The binder covers a patch of octanoyltransferase made of a helix rich in charged side chains, a neighboring strand and the loops around them.

Target sequence: MKIEVCHLGRTRYADAWELQRRLFELSLRGVTGDLLLLTEHEPVYTLGKGGDQNHLLASDEELSRDGTEVFRIDRGGDITYHGPGQIVGYPILNLQRHTPDIHKYLRDLEEVIIRALARFNIEGAREGGLTGVWVHGEKIAALGVKVSKWITMHGFALNVNTDLQRFARIIPCGIFHKGVTSMEQILGRNLPLADVEGILSESFSEVFGCTPVTITPDALMERVRSHHQLT

Starting minibinder, 84 residues: EIELIEDDKLAFVSDEFLAAFREVAEQLEPGEESSFEFEGETYYVDRQDAKENNKDSSYYEYAGWDYILLFDDDGDLLQQAAAR

Modelled complex:
């Protein structure tokens, strides 16, 4: 079983979200197989379907001045932050080819991240009753997914070199700095994102029992464009 | 016995909605499905047999439980629960 891994680099959230929707449609039609998209985003706050706008503490004016976008989107969960230094992974899987069990899927995403962190001598853990991956009680990775007709969208975000002060805008200051962490904070050094993406790809392939094959962004975009005209 | 899987929340829904979902879910046998209306929309409830869904998971606090899945009419999964 193959998975195509695409390293998108740094993207605007809206562009990556549209790409996910197009790939969802192709997967639903049986045109494409399983994909893993790995990207950073330009600074953005996203609110899941149940997200409370009052959990965003920055004004529209402040966000506009620093170029930070805000989107209300169709993933599970509340508000979160994405930005430079954070690796975001978007698996586009048909779970019927794996196990059609969303609880298992979320635990498997946590396992991917836990195994990847172990390669850097970081012991990640699960917290009962909470999704995500934690280190000493602080969240290092967040999960938020959508499953439609057994095809997945959205996925996970791992704090590698993330500006953790951005999380203070969505949680009361002081207390919430103890609520999130990053690989950089734990290790005391900046990490090349490409190295972490490579290890995430390996860990993903191990956990989901698949063979990774790299696809370039250009090849992926051409696949999307070439099938837009089919009726 | 029905337990909502809150840590796998896929959508935010009201307590009234969850009560409607729970009422339908409590009447389902393994392999059965049903539906309900809430605020003019139709939702679908499917109870899956645990033997098919839990057999390979080493992470399972719900090993041996059935999953009960809640979908909207677009096929979006909104909530998961466990039953025994």
């Amino acid at each position: 079983m193959k998975i195509e891994v695409c390293h998108l680099g740094r993207t605007r959230y809206a562009d990556a979200w549209e790409l996910q929707r197009r790939l969802f449609e192709l997967s639903l039609r049986g045109v494409t197989g399983d994909l893993l998209l790995l990207t950073e985003h330009e600074p953005v706050y996203t609110l899941g379907k149940g997200g409370d706008q009052n959990h965003l503490l920055a004004s529209d004016e402040e966000l506009s001045r620093d170029g930070t976008e805000v989107f209300r989107i169709d993933r599970g969960g509340d508000i979160t932050y994405h930005g430079p230094g954070q690796i975001v992974g978007y698996p586009i899987l048909n779970l019927q080819r794996h196990t059609p069990d969303i609880h298992k899927y979320l635990r498997d995403l946590e396992e991917v991240i836990i195994r990847a962190l172990a390669r850097f001598n970081i012991e990640g853990a699960r917290e009962g009753g909470l999704t995500g991956v934690w280190v000493h009680g602080e969240k290092i990775a967040a999960l938020g997914v959508k499953v439609s007709k057994w095809i997945t969208m959205h996925g996970f975000a791992l704090n590698v070199n993330t500006d953790l002060q951005r999380f203070a805008r969505i949680i009361p200051c002081g207390i919430f700095h103890k609520g999130v962490t990053s690989m950089e904070q734990i290790l005391g050094r900046n990490l090349p994102l490409a190295d972490v993406e490579g290890i995430l790809s390996e860990s993903f392939s191990e956990v989901f029992g698949c063979t990774p094959v790299t696809i370039t962004p250009d090849a992926l975009m051409e696949r999307v464009r070439s099938h837009h005209q089919l009726t | 016995e029905i337990e909502l899987i809150e840590d796998d929340k896929l959508a935010f829904v009201s307590d009234e909605f969850l009560a409607a979902f729970r009422e339908v879910a409590e009447q389902l046998e393994p392999g059965e499905e049903s539906s309900f209306e809430f605020e003019g929309e139709t939702y679908y409830v499917d109870r899956q047999d645990a033997k098919e869904n839990n057999k390979d998971s080493s992470y399972y606090e719900y090993a041996g439980w059935d999953y009960i899945l809640l979908f909207d009419d677009d096929g979006d999964l909104l909530q998961q629960a466990a039953a025994r």

All structures and effects on binding described here are computed predictions, not measurements. Each trial mutates the current lead, initially the starting design. Residues belong to the binder unless marked as the target's.

## Trial 1: Positions 53 and 67

Do N53Y and Y67L damage binding to the target?

Result: They don't; predicted binding improves, and this variant becomes the current lead. Loop residue Asn53 has no steady partner, whereas Tyr53 rests against target Pro100. On strand 4, Leu67 keeps tyrosine's contact with target Asp101 but loses target His103. Elsewhere, Gln48 gains a hydrogen bond to the backbone of target Pro100. Either mutation, or both, could be responsible.

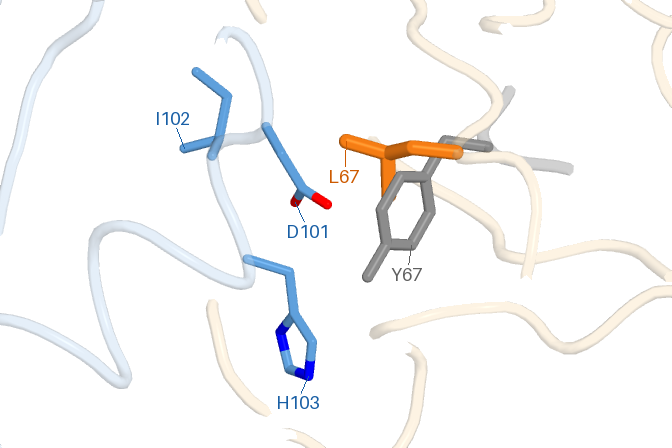
Y67L beside target Asp101, Ile102 and His103, with the old side chain gray, the new one orange and target residues blue. Throughout, dashed lines are the polar contacts of just the one model drawn; the text goes by what most predictions agree on, which may be fewer bonds.

## Trial 2: Positions 48 and 67

Is binding lost with Q48V and L67Y?

Result: Yes, predicted binding declines sharply, and the binder cannot be placed reliably. Valine's side chain cannot make the hydrogen bond from loop residue Gln48 to target Pro100, and tyrosine restores bulk beside target Asp101. Both may contribute.

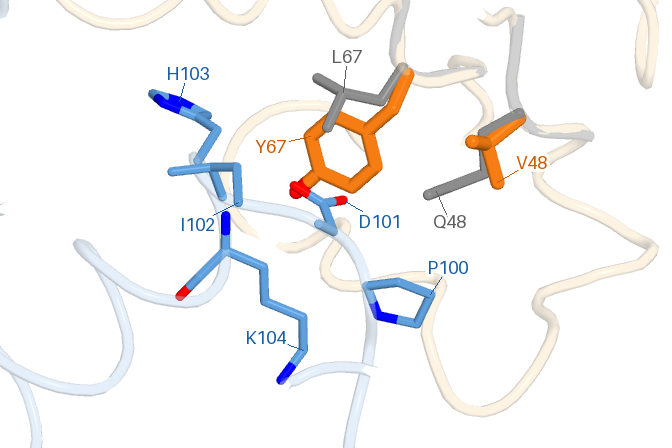
L67Y and Q48V, overlaid on the earlier pose, near target residues Pro100 to Lys104.

## Trial 3: Positions 7 and 75

Do D7H and G75D weaken binding?

Result: Yes, greatly, in a prediction that yields no trustworthy complex. In the current lead's loops, Asp7 touches target Gly129, and Gly75 shares a backbone hydrogen bond with target Lys149. That bond may depend on glycine's flexibility, though histidine could also fit poorly.

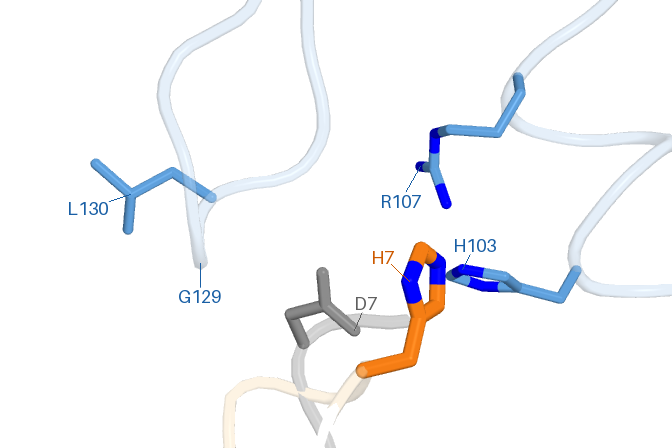
D7H, overlaid on the earlier pose, near target His103, Arg107 and Gly129.

## Trial 4: Positions 53 and 55

Briefly: what do Y53R and K55D do to binding?

Result: They are predicted to impair it severely, leaving the binder's placement uncertain. Arginine replaces the ring lying against target Pro100. Aspartate reverses the charge of loop residue Lys55, plausibly turning its salt bridge with target Asp101 into repulsion.

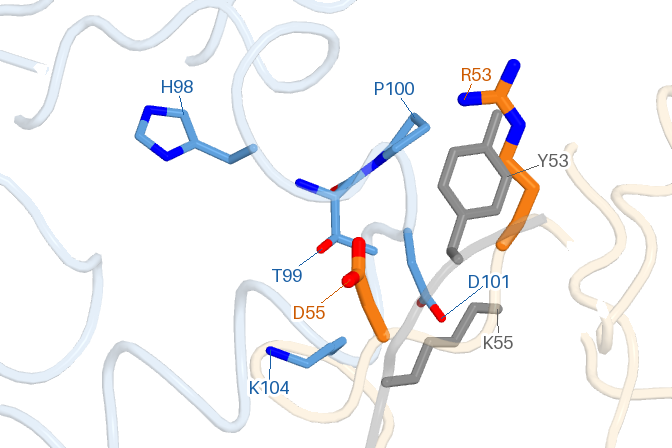
K55D and Y53R, overlaid on the earlier pose, near target Pro100, Asp101 and Lys104.

## Trial 5: Position 69

Does L69N damage binding to the target?

Result: It doesn't; modelled binding improves, and Asn69 joins the current lead. This strand 4 position touches target Trp150 as either leucine or the more polar asparagine, so the contacts do not explain the gain.

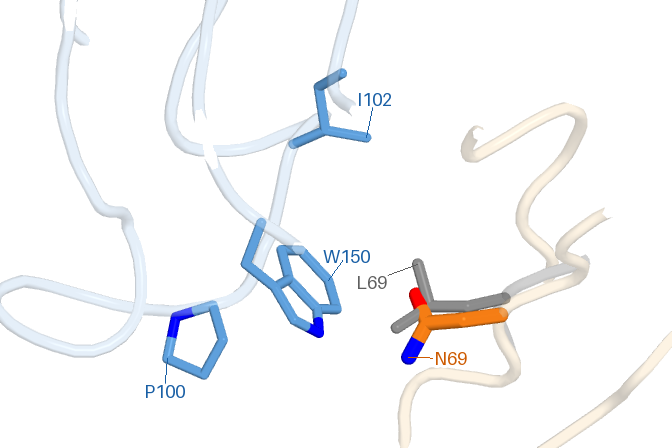
L69N beside target Pro100, Ile102 and Trp150.

## Trial 6: Position 12

Is binding lost with F12Y?

Result: No, predicted binding is preserved at about the same level. Loop residue Phe12 only grazes target Lys49, while tyrosine, with its added hydroxyl, settles against target Lys49 and Gly50. The closer contact brings no clear benefit, and Phe12 stays.

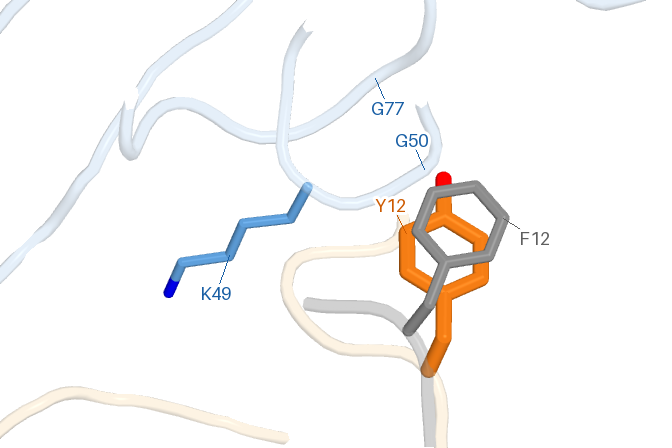
F12Y beside target Lys49, Gly50 and Gly77.

## Trial 7: Positions 59 and 75

Do Y59D and G75Y weaken binding?

Result: Yes, computed binding falls steeply, and no dependable arrangement emerges. Loop residue Tyr59 lies against target Arg107, Asp108, Glu111 and Arg126, hydrogen-bonding to that aspartate. The short Asp59 would probably lose this packing and repel the target's acids. Tyr75 may also strain the backbone bond to target Lys149.

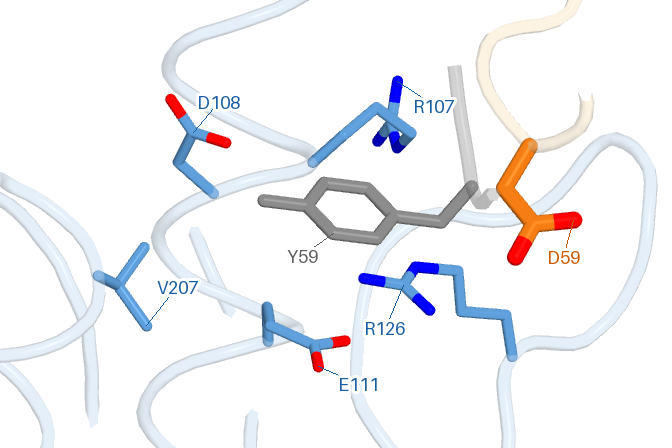
Y59D, overlaid on the earlier pose, near target Arg107, Asp108, Glu111 and Arg126.

## Trial 8: Positions 60 and 67

Briefly: how do Y60P and L67Y affect binding?

Result: They impair it heavily in the prediction, with no convincing docked position. Loop residue Tyr60 hydrogen-bonds to target Asp101 and lies along target His103, Lys104 and Arg107. Proline lacks its reach and hydroxyl and constrains the backbone, but the bulkier Tyr67 may share the blame.

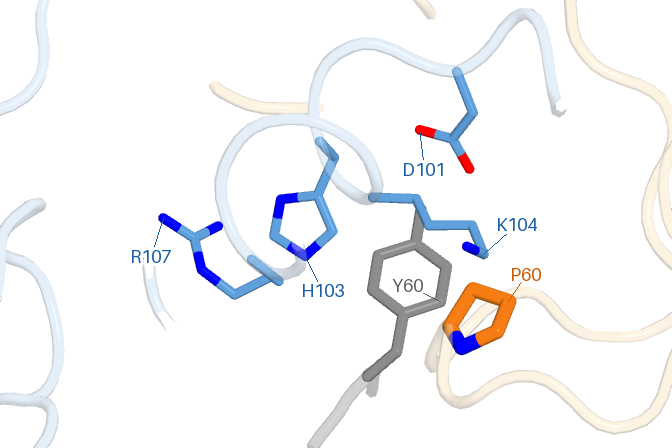
Y60P with target Asp101, His103, Lys104 and Arg107.

## Trial 9: Positions 59 and 80

Do Y59T and Q80V damage binding to the target?

Result: They do; predicted binding suffers. The small Thr59 holds none of tyrosine's contacts steadily. On strand 5, Val80 still touches target Ile102 but lacks glutamine's hydrogen bond to the backbone of target His103. The binder shifts: Glu6 takes over Asp8's hydrogen bond to target His103, and Asp8 loses its salt bridge with target Arg107.

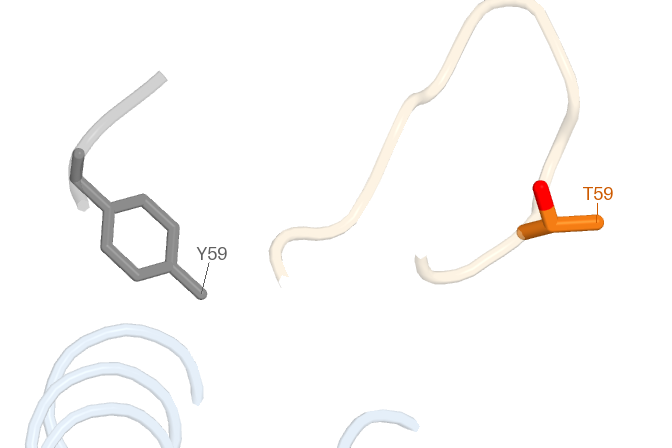
Y59T, with the old binder overlaid on the new pose and no target residue near enough to draw.

## Trial 10: Positions 77 and 80

Is binding lost with L77I and Q80V?

Result: No, a gain is predicted, and both mutations enter the current lead. Loop residue Ile77 keeps leucine's backbone bond to target Val147 and its packing against target Val147 and Trp150, but leaves target Ile102. Val80 touches that isoleucine while again giving up a hydrogen bond. These contacts leave the gain unexplained, but valine's acceptance here suggests that Y59T was the liability in trial 9.

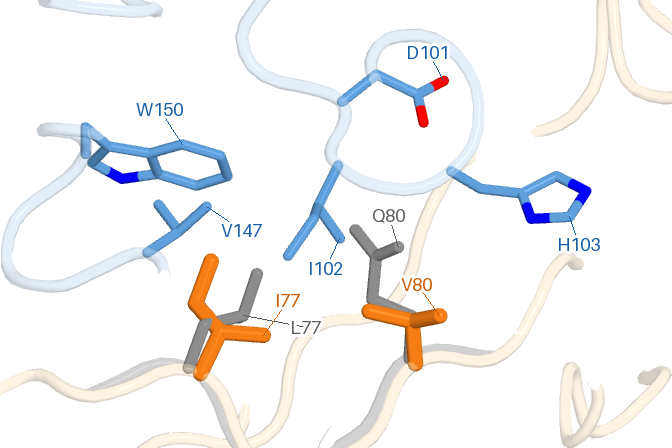
L77I and Q80V beside target Ile102, His103, Val147 and Trp150.

## Trial 11: Position 61

Does E61D weaken binding?

Result: No, modelled binding looks unaffected. Loop residue Glu61 has no lasting target contact, while the shorter Asp61 hydrogen-bonds to target His103. The bond may merely replace one with water, and Glu61 stays.

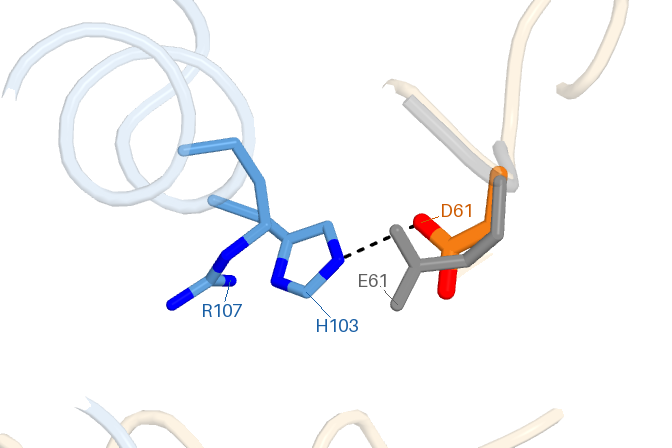
E61D beside target His103 and Arg107.

## Trial 12: Positions 10 and 59

Briefly: what happens to binding with L10S and Y59R?

Result: It is predicted to be badly impaired, and the binding geometry is unresolved. The small, polar serine probably forfeits the hydrophobic contact between loop residue Leu10 and target Ile102. Arg59 trades an aromatic ring for positive charge near target Arg107 and Arg126. Their effects cannot be separated.

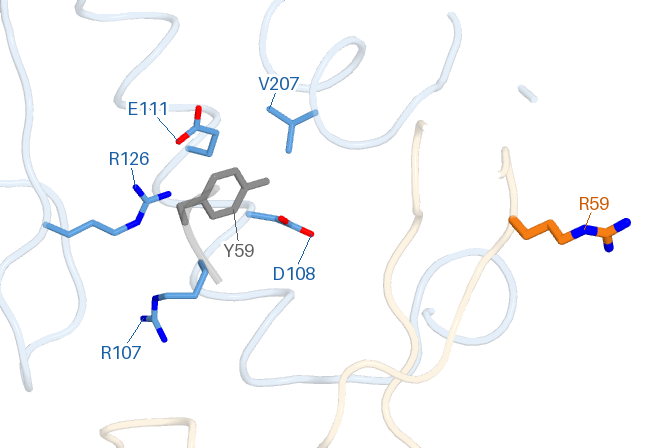
Y59R, overlaid on the earlier pose, near target Arg107, Asp108, Glu111 and Arg126.

## Trial 13: Position 67

Does L67W damage binding to the target?

Result: It does; predicted binding suffers greatly. Trp67 keeps leucine's contact with target Asp101, adds a hydrogen bond to it and reaches target His103. However, the binder shifts, parting Asp7 from target Gly129 and Asp8 from target His103. The large ring seems to win local contacts at the expense of the overall fit.

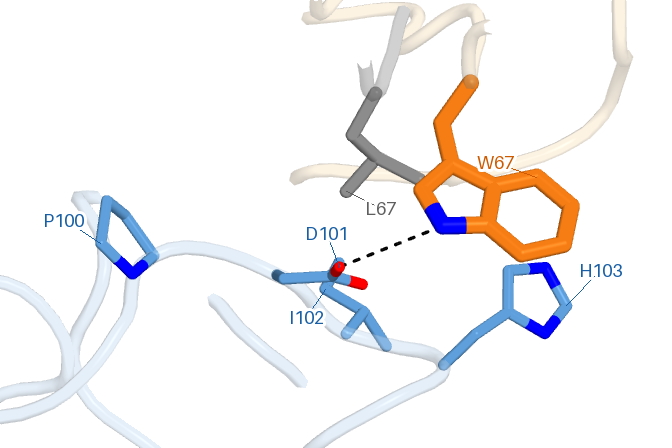
L67W beside target Pro100, Asp101, Ile102 and His103.

## Trial 14: Position 9

Is binding lost with K9D?

Result: Yes, computed binding declines. Lys9 shares a backbone hydrogen bond with target Gly77. Asp9 instead bonds to the backbone of target Val145 and touches target Gly76, Leu106 and Gly144. Asp7 leaves target Gly129 and replaces Asp8 at target His103, suggesting that this loop slips into a less favorable alignment.

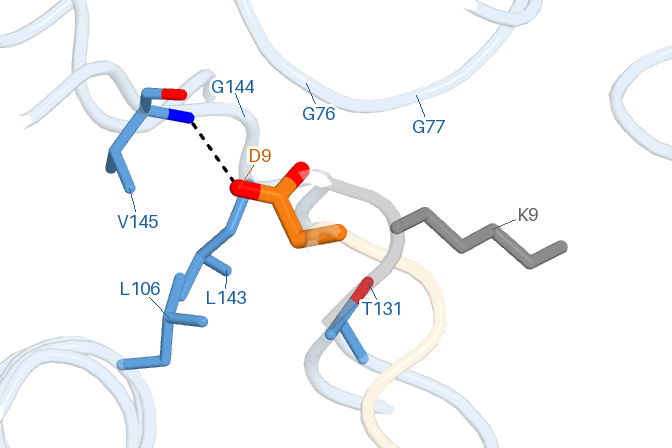
K9D beside target Gly76, Gly77, Leu106, Gly144 and Val145.

## Trial 15: Position 76

Does D76Y weaken binding?

Result: Yes, the predicted loss is large. Loop residue Asp76 forms a salt bridge with target Lys146 and a hydrogen bond with target Ser148, whereas neutral Tyr76 only leans on the lysine. Asp7 and Asp8 also lose target Gly129 and His103, respectively, so the acid may help seat the whole binder.

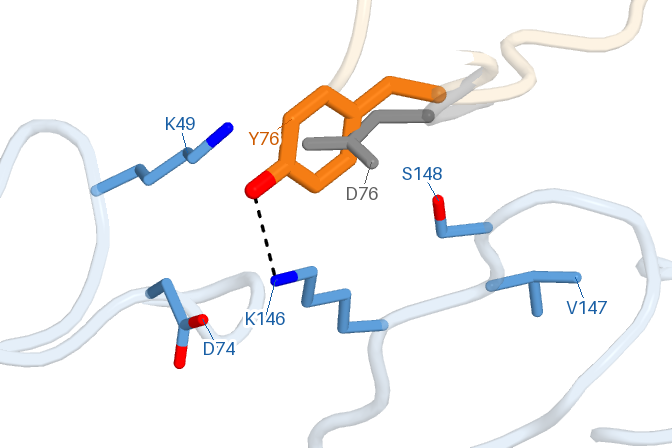
D76Y beside target Lys146, Val147 and Ser148.

## What the target wants

The best design carries N53Y, Y67L, L69N, L77I and Q80V. It is predicted to bind far better than the start, with a confidently modelled interface.

Final sequence: EIELIEDDKLAFVSDEFLAAFREVAEQLEPGEESSFEFEGETYYVDRQDAKEYNKDSSYYEYAGWDLINLFDDDGDILQVAAAR

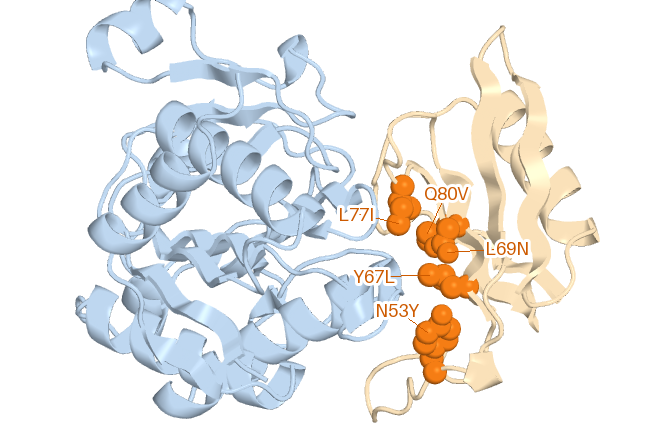
The final complex, with the target pale blue, the binder pale orange and side chains that differ from the start as orange spheres.

Along the target's helix and the loop before it, the predictions favor tyrosines at binder positions 53, 59 and 60, a positive Lys55 facing target Asp101, a hydrogen-bonding Gln48 and a hydrophobic Leu10 against target Ile102. These preferences are inferred from paired mutations. Position 67 appears to suit leucine better than a large aromatic ring. Asp8's hydrogen bond to target His103 also seems worth protecting, since every poorer variant that can still be placed loses it.

Along the target's strand, the predictions favor an acidic Asp76 facing target Lys146, flanked by backbone hydrogen bonds from Gly75 and Ile77. They also favor the branched, hydrophobic Ile77 and Val80 as a pair, and asparagine over leucine at 69.

They disfavor tryptophan at 67, aspartate at 9 and tyrosine at 76, and they give no clear reward for the extra contacts at 12 or 61.